Mutations in a minibinder against a Fibrobacter DUF3990 protein

The target was a DUF3990 domain-containing protein from Fibrobacter. Its binding site spanned helices and loops, combining several arginines and lysines with two nonpolar patches. All structures were models of the target and binder together, so every outcome below is a prediction and none is a measurement.

Target sequence: MILYHGSNCEIDKIDLSKCKPFKDFGQSFYLTTILHQAQEMANKVADRFGGSPVVNVYEFDFEKAQGLHIKEFPSADKEWAEFVMANRSRANEHPADAYDLIIGPVANDDIATLFRTFSMGIIAIDDLVKGLKYRKLSNQYAFRTVDAISLLQRRGTV

Starting binder sequence: NKQAEEDDKAFVAEAEALLKKATKKADSDKSLSEEEKQRKKNSAYVAFETHLKDYAEEQAEGPW

Predicted starting complex, target first:
Amino acid sequence: MILYHGSNCEIDKIDLSKCKPFKDFGQSFYLTTILHQAQEMANKVADRFGGSPVVNVYEFDFEKAQGLHIKEFPSADKEWAEFVMANRSRANEHPADAYDLIIGPVANDDIATLFRTFSMGIIAIDDLVKGLKYRKLSNQYAFRTVDAISLLQRRGTV
Amino acid sequence: NKQAEEDDKAFVAEAEALLKKATKKADSDKSLSEEEKQRKKNSAYVAFETHLKDYAEEQAEGPW
């Protein structure tokens, strides 16, 4: 399957130590099946840090991922929201989980606003979960370990 | 970097609006004592400051 990564540079060697902490699924290399989503990310990264938008292309054989510990969130539900909020928290060290690869929805700007609204006591958890039912179609593949990264083959840029 | 500056301003404006909303919600809740109202407002202010700090740190961490 083809996966995309939006950046301001070409990434030939993936270095997990360079990946940002405190993201939706923690410190990971994040890929998507959705080219437009990667293009928007490339634009944001270039606008913030300079350079030009670049979409890196990788091939991933999901059938060869046997033996990886994989977590899949099929929707933006309560379990997903609690996991994402915990990983995004700078105040708490998230206990290490055993997952090599995590797959699920992206917390876009609207969802991030719902999280902040909840954290400030404006809405209750049940209101947050109800708000998530209007989620947009998106996905992310968070490659969290060297073993998971080893299954990616670079195919160039678009 | 003009888009990045606009994004930063929008974040701060939204966070300030949420703080005002949380404060107004606490003050208008007739089921709360004055002490409970103040505790909720203090908690909202701490969350507001935390969101500003986390946002600033995220912007400094680089492009990966």

The 64-residue binder had two helices and a short tail. Its helices lay against target Arg48, Arg90 and the stretch from Thr113 to Ile122, while the tail reached the region around target Lys18 and Lys20. Each step was made on the working design, the best variant up to that point, and compared with it.

Step 1. Glu58Trp replaced a glutamate in the second helix that only grazed target Arg90. The variant scored about level with the working design and was not kept. The tryptophan rested against target Lys20, and binder Glu57 packed against target Arg90, while binder Phe48 took over from Leu19 on target Met120. These changes apparently brought no net benefit.

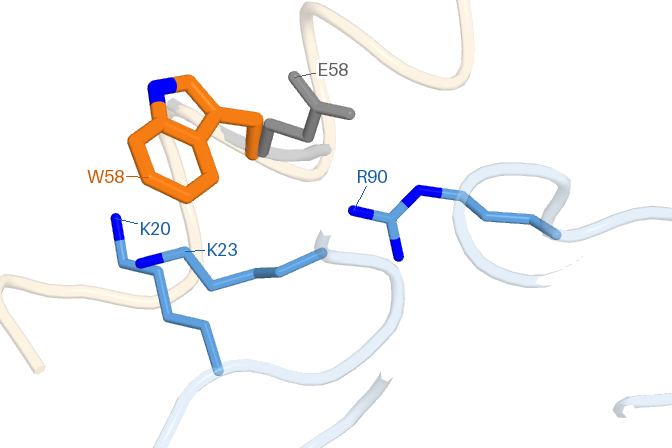
Glu58Trp beside target Lys20, Lys23 and Arg90, with the old side chain gray, the new one orange and target residues blue. Here and below, any dashes link polar atoms that lie close in one sampled model; some don't hold up in repeat predictions, and the text doesn't count them.

Step 2. Pro63Arg changed a tail proline that lay against target Asn8 and Phe49. It was predicted to destabilize the complex. The binder could not be placed reliably, but a positive charge may be unwelcome so near target Lys18 and Lys20.

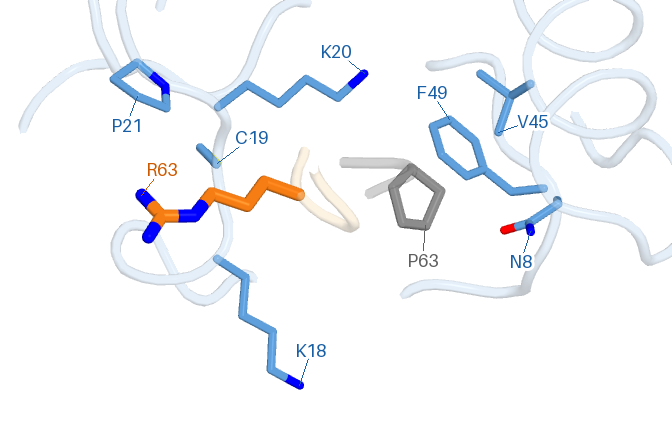
Pro63Arg overlaid on the earlier pose, near target Asn8, Lys18, Lys20 and Phe49.

Step 3. Leu18Ala/Glu61Asp shortened two side chains. In the first helix, Leu18 had packed against target Arg116, Met120 and Ile122; in the tail, Glu61 had touched target Lys20 and formed a salt bridge with Arg90. The variant was predicted to bind far more weakly, and its position was uncertain. Lost leucine packing is a plausible cause, although neither mutation was tested alone.

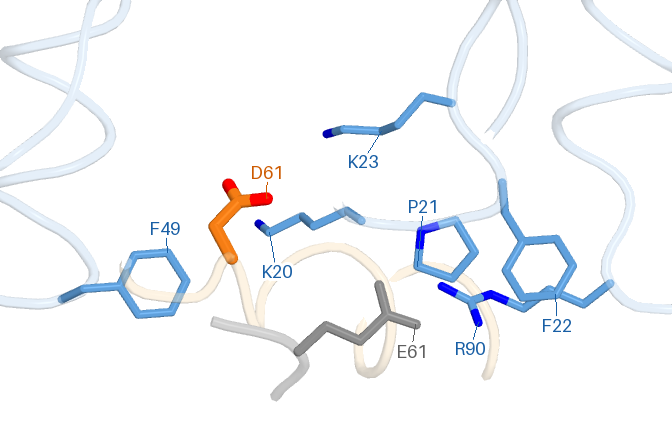
Glu61Asp overlaid on the earlier pose, near target Lys20, Phe49 and Arg90.

Step 4. Gln59Arg altered a glutamine at the end of the second helix that both packed against target Arg48 and hydrogen-bonded to it. The mutation was expected to reduce affinity. No dependable arrangement emerged, though it probably traded a neutral hydrogen-bonding partner for repulsion between two arginines.

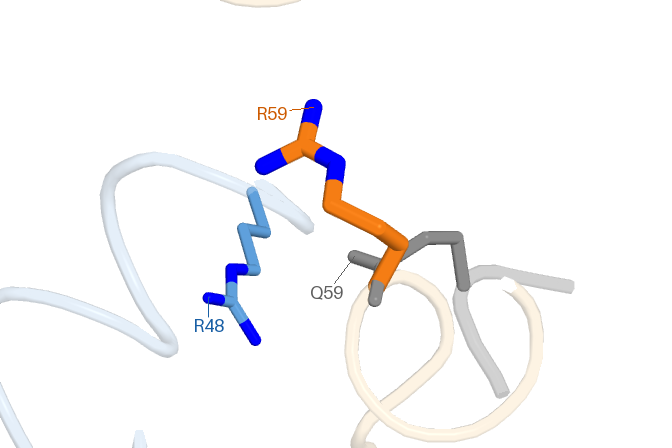
Gln59Arg beside target Arg48.

Step 5. Asn1His changed the binder's first residue, which made only marginal contact with target Asp47 and Arg48. Predicted binding was essentially unchanged, and the asparagine stayed. The histidine formed hydrogen bonds with target Asp47, as did the backbone of binder Ala4, but such bonds at a chain end may do little more than replace bonds to water.

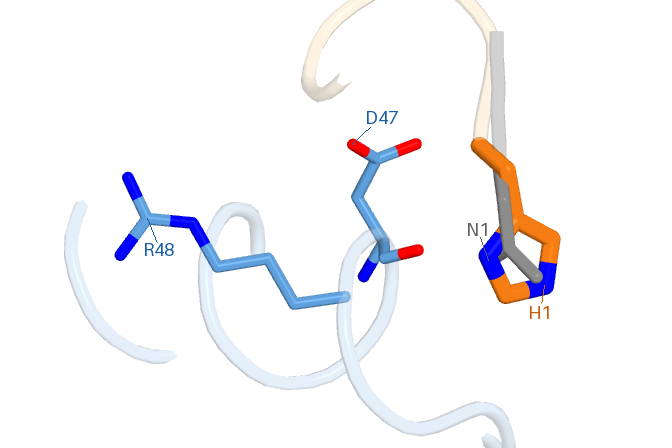
Asn1His beside target Asp47 and Arg48.

Step 6. Ala47Leu enlarged a residue in the binder's second helix that sat against target Met120. The modelled interface deteriorated sharply, leaving no well-defined placement. There was probably room for a methyl group here but too little for a branched side chain.

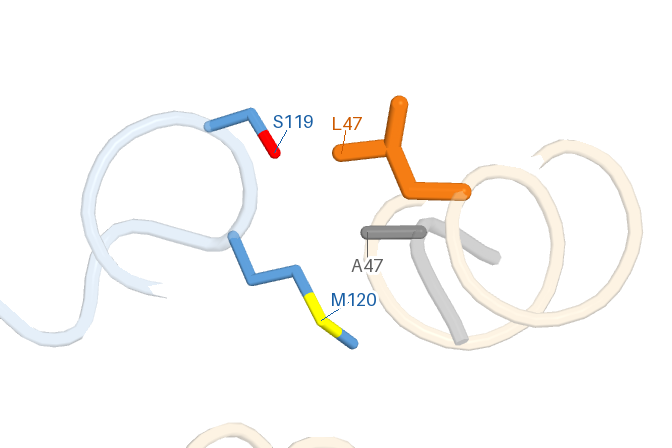
Ala47Leu beside target Ser119 and Met120.

Step 7. Lys21Arg exchanged basic residues in the first helix, where the lysine leaned on target Ile122. The two designs scored about the same, so the working design stood. Arginine kept that contact, presumably because either side chain offers a run of nonpolar carbons. Elsewhere, binder Asn1 gained a hydrogen bond to the backbone of target Asp47, and binder Glu61 left target Lys20.

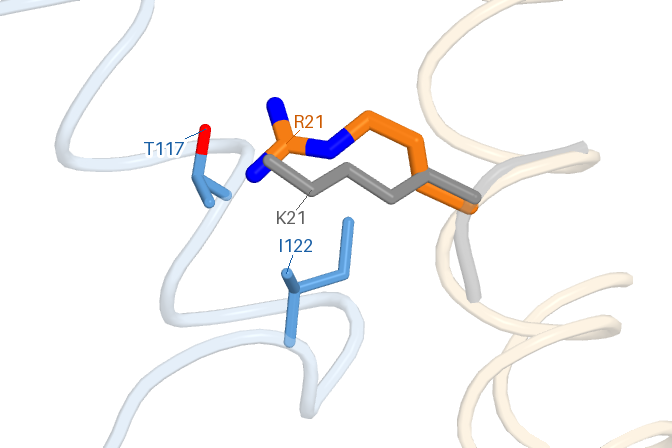
Lys21Arg beside target Thr117 and Ile122.

Step 8. Gln59Phe put an aromatic ring in place of the glutamine that hydrogen-bonded to target Arg48. This variant scored far below the working design, and its binding geometry was unresolved. Taken with step 4, the result suggests that the position suits a neutral, polar side chain of modest size.

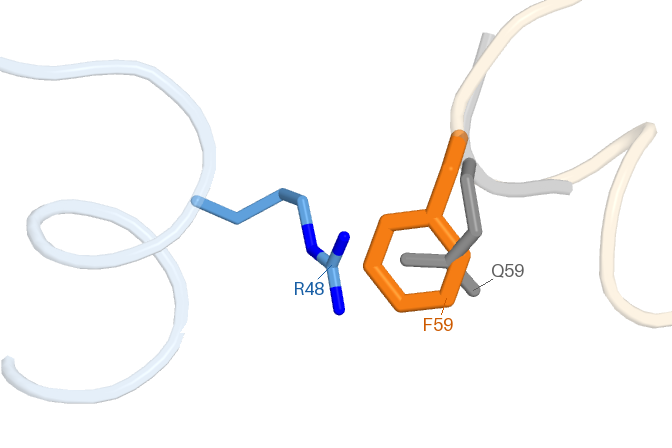
Gln59Phe overlaid on the earlier pose, beside target Arg48.

Step 9. Tyr55Asp replaced a tyrosine in the second helix that scarcely reached target Arg48. It was predicted to destabilize the complex severely, and gave no trustworthy model of binding. So faint a contact does not explain the loss; the ring may have supported the binder's own fold, and aspartate is also a poor helix former.

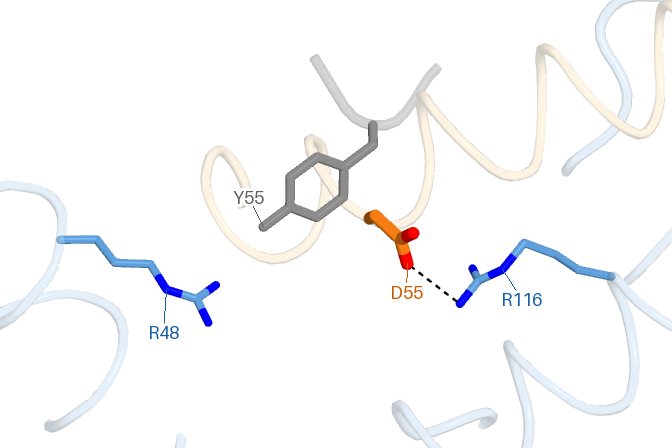
Tyr55Asp beside target Arg48 and Arg116.

Step 10. Glu14Tyr changed a glutamate in the first helix that packed against target Thr113, hydrogen-bonded to it and formed a salt bridge with target Arg116. The variant was predicted to bind much more weakly. Its contacts could not be assigned, but tyrosine cannot supply the salt bridge and may have been too bulky.

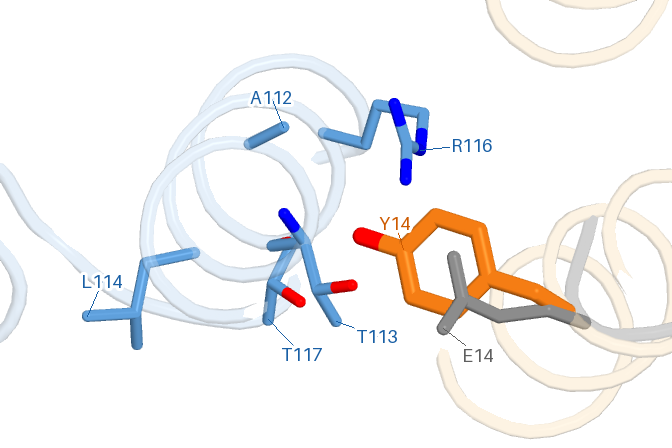
Glu14Tyr overlaid on the earlier pose, near target Thr113, Arg116 and Thr117.

Step 11. Asn1Gly removed the side chain from the terminal residue that brushed target Asp47 and Arg48. The modelled interface improved greatly, and this became the working design. Glycine made a backbone-to-backbone hydrogen bond with target Asp47, and the backbone of binder Ala4 bonded to that residue too. Since the Ala4 bond had also appeared with histidine, the likelier advantage was glycine's freedom to bring the two main chains together.

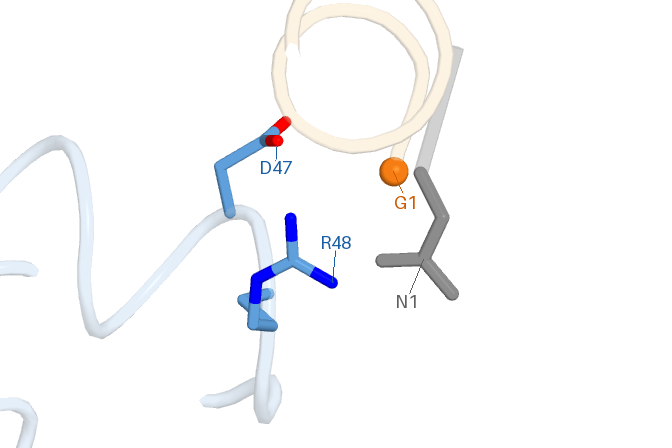
Asn1Gly beside target Asp47 and Arg48.

Step 12. Leu18Phe substituted the leucine nestled among target Arg116, Met120 and Ile122. It was expected to reduce affinity substantially, and the binder had no convincing position on the target. Shape seems to matter here as well as hydrophobicity, since a rigid ring may not fit where leucine did.

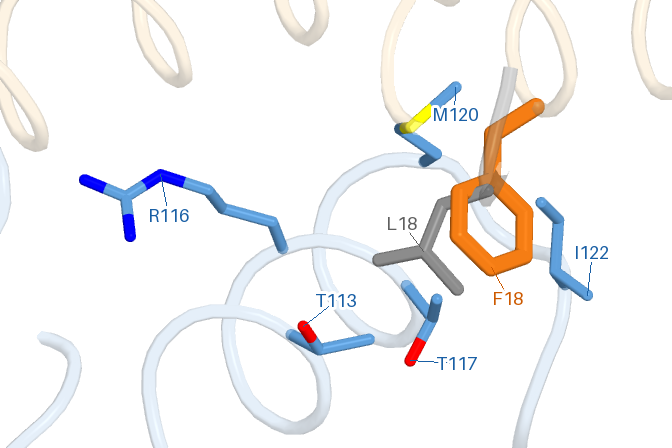
Leu18Phe among target Arg116, Met120 and Ile122.

Step 13. Glu61Ser replaced the tail glutamate that touched target Lys20 and paired with target Arg90. The variant was predicted to bind more tightly and was carried forward. Serine kept the Lys20 contact but gave up the salt bridge, while binder Pro63 regained contact with target Asn8. Perhaps the smaller residue let the tail settle, with acidic residues of the second helix already satisfying Arg90.

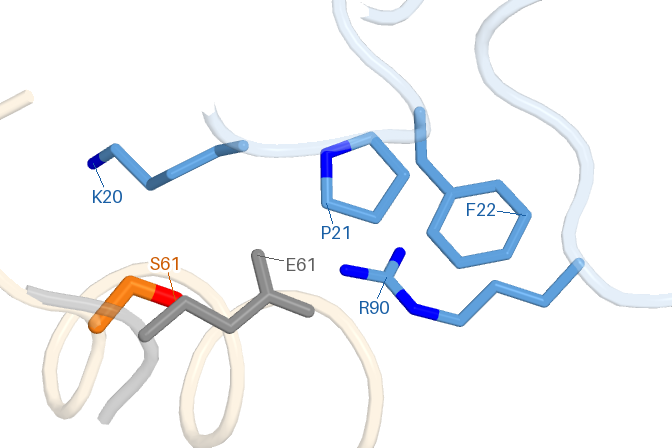
Glu61Ser beside target Lys20, Pro21, Phe22 and Arg90.

Step 14. Glu58Asp/Pro63Trp changed a glutamate that by then formed a salt bridge with target Arg90, along with the proline resting on target Asn8. The pair scored above the working design and replaced it. Asp58 kept the salt bridge and touched target Lys20, while Trp63 spread across target Lys18, Cys19, Lys20 and Pro21. Binder Trp64 gained a main-chain hydrogen bond with the backbone of target Lys18, and binder Ser61 lost its Lys20 contact. The broad indole surface could account for the gain, but the two mutations were not separated.

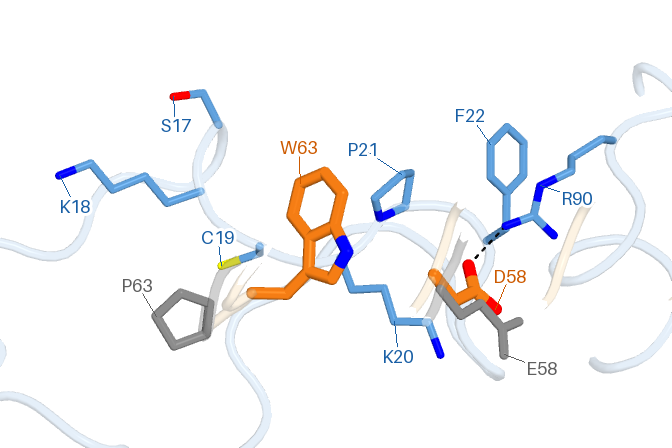
Glu58Asp/Pro63Trp beside target Lys18, Cys19, Lys20, Pro21 and Arg90.

Step 15. Ala4Thr/Phe11Tyr added two hydroxyl groups to the first helix. Ala4 had packed against target Arg48 and bonded through its backbone to Asp47, while Phe11 lay on target Arg116. The modelled interface deteriorated markedly. Yet those contacts all persisted, and threonine added packing and another hydrogen bond to Asp47. The contacts neither explain the result nor show which mutation was responsible.

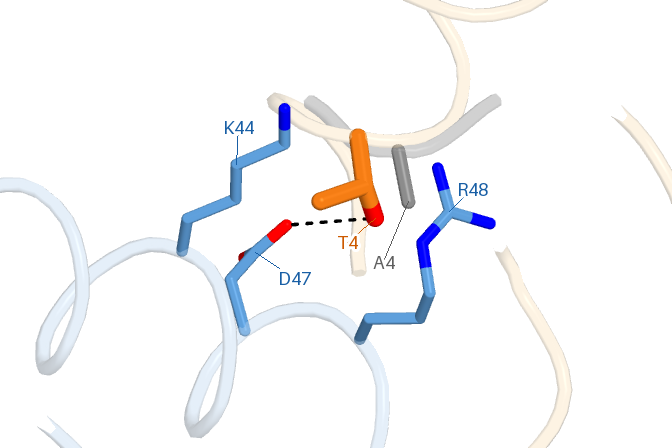
Ala4Thr beside target Lys44, Asp47 and Arg48.

Step 16. Trp64Lys replaced the binder's last residue, which contacted target Ile11, Ile14, Asp15, Lys18, Cys19 and Phe29. The variant scored far below the working design and could not be positioned with confidence. A slender, charged lysine was probably unable to cover this largely nonpolar patch as the indole had.

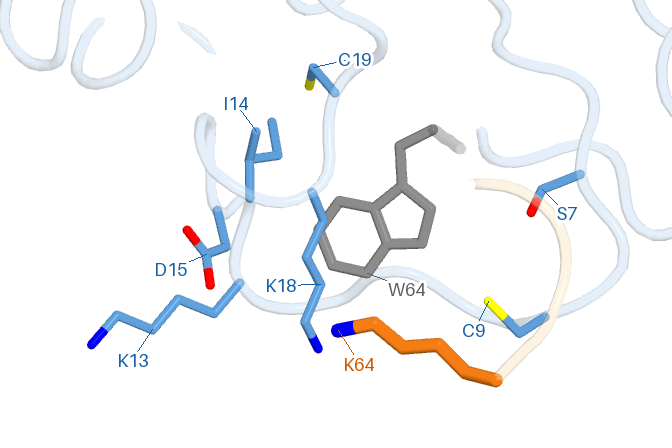
Trp64Lys overlaid on the earlier pose, near target Ile14, Asp15, Lys18 and Cys19.

Step 17. Lys21Trp/His51Gln altered both helices. Lys21 had rested on target Ile122, while His51 packed against target Arg116 and Met120 and hydrogen-bonded to Ser119. Together the mutations were predicted to destabilize the complex strongly. Both new residues kept those contacts, and binder Lys25, Ala60 and Ser61 even gained interactions. However, binder Trp63 lost target Lys20, and binder Trp64 lost target Ile11 and Ile14. Poorer tail packing may have outweighed the gains, though it cannot be traced to either mutation.

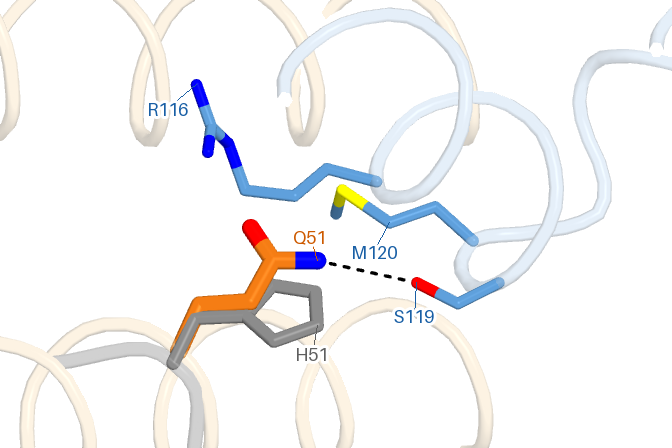
His51Gln beside target Arg116, Ser119 and Met120.

Step 18. Glu14Lys reversed the charge of the residue that engaged target Thr113 and Arg116. It was expected to reduce affinity and was not kept. Lysine still packed against Thr113, but the hydrogen bond and salt bridge were gone. In the tail, Ser61 picked up target Phe49 and Trp64 lost target Phe29. As with tyrosine in step 10, the missing carboxylate was the likely cause.

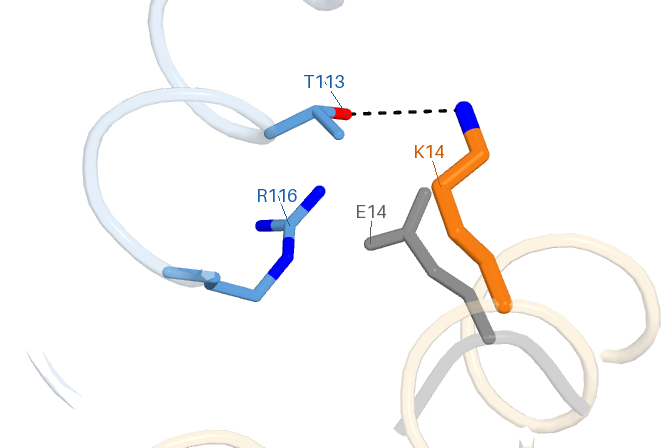
Glu14Lys beside target Thr113 and Arg116.

The best design overall came from step 14 and carried Asn1Gly/Glu58Asp/Glu61Ser/Pro63Trp. It scored far above the starting design, and its interface was modelled with confidence.

Final binder sequence: GKQAEEDDKAFVAEAEALLKKATKKADSDKSLSEEEKQRKKNSAYVAFETHLKDYAEDQASGWW

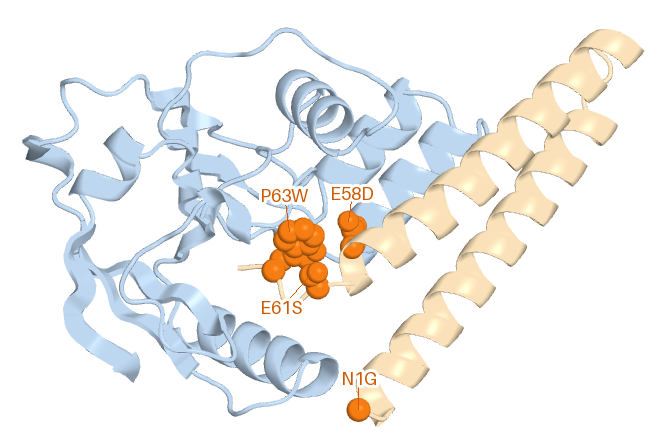
The whole final complex, with the target pale blue, the binder pale orange and side chains that differ from the start as orange spheres.

For this target, the predictions favored close nonpolar packing at two patches. Around target Met120 and Ile122, they preferred leucine at binder position 18 and a small alanine at 47, with lysine or arginine serving at 21. At the other patch they favored binder Trp64 against target Ile11, Ile14 and Phe29, preceded by a small Ser61 and by Trp63, which was tested only alongside Asp58.

The favored polar contacts matched the target's arginines: binder Glu14 for Arg116, neutral Gln59 for Arg48, and acids at binder positions 54, 57 and 58 for Arg90. Binder Asp8 also paired with Arg48, though like Asp54 and Glu57 it was never varied. Glycine was preferred at position 1, where its backbone met that of target Asp47. The predictions argued against more bulk at binder positions 18 and 47, positive charge at 14, 59, 63 and 64, aromatic rings at 14 and 59, and aspartate in place of Tyr55. They also favored retaining binder Ala4, Phe11 and His51, although that evidence came only from paired mutations.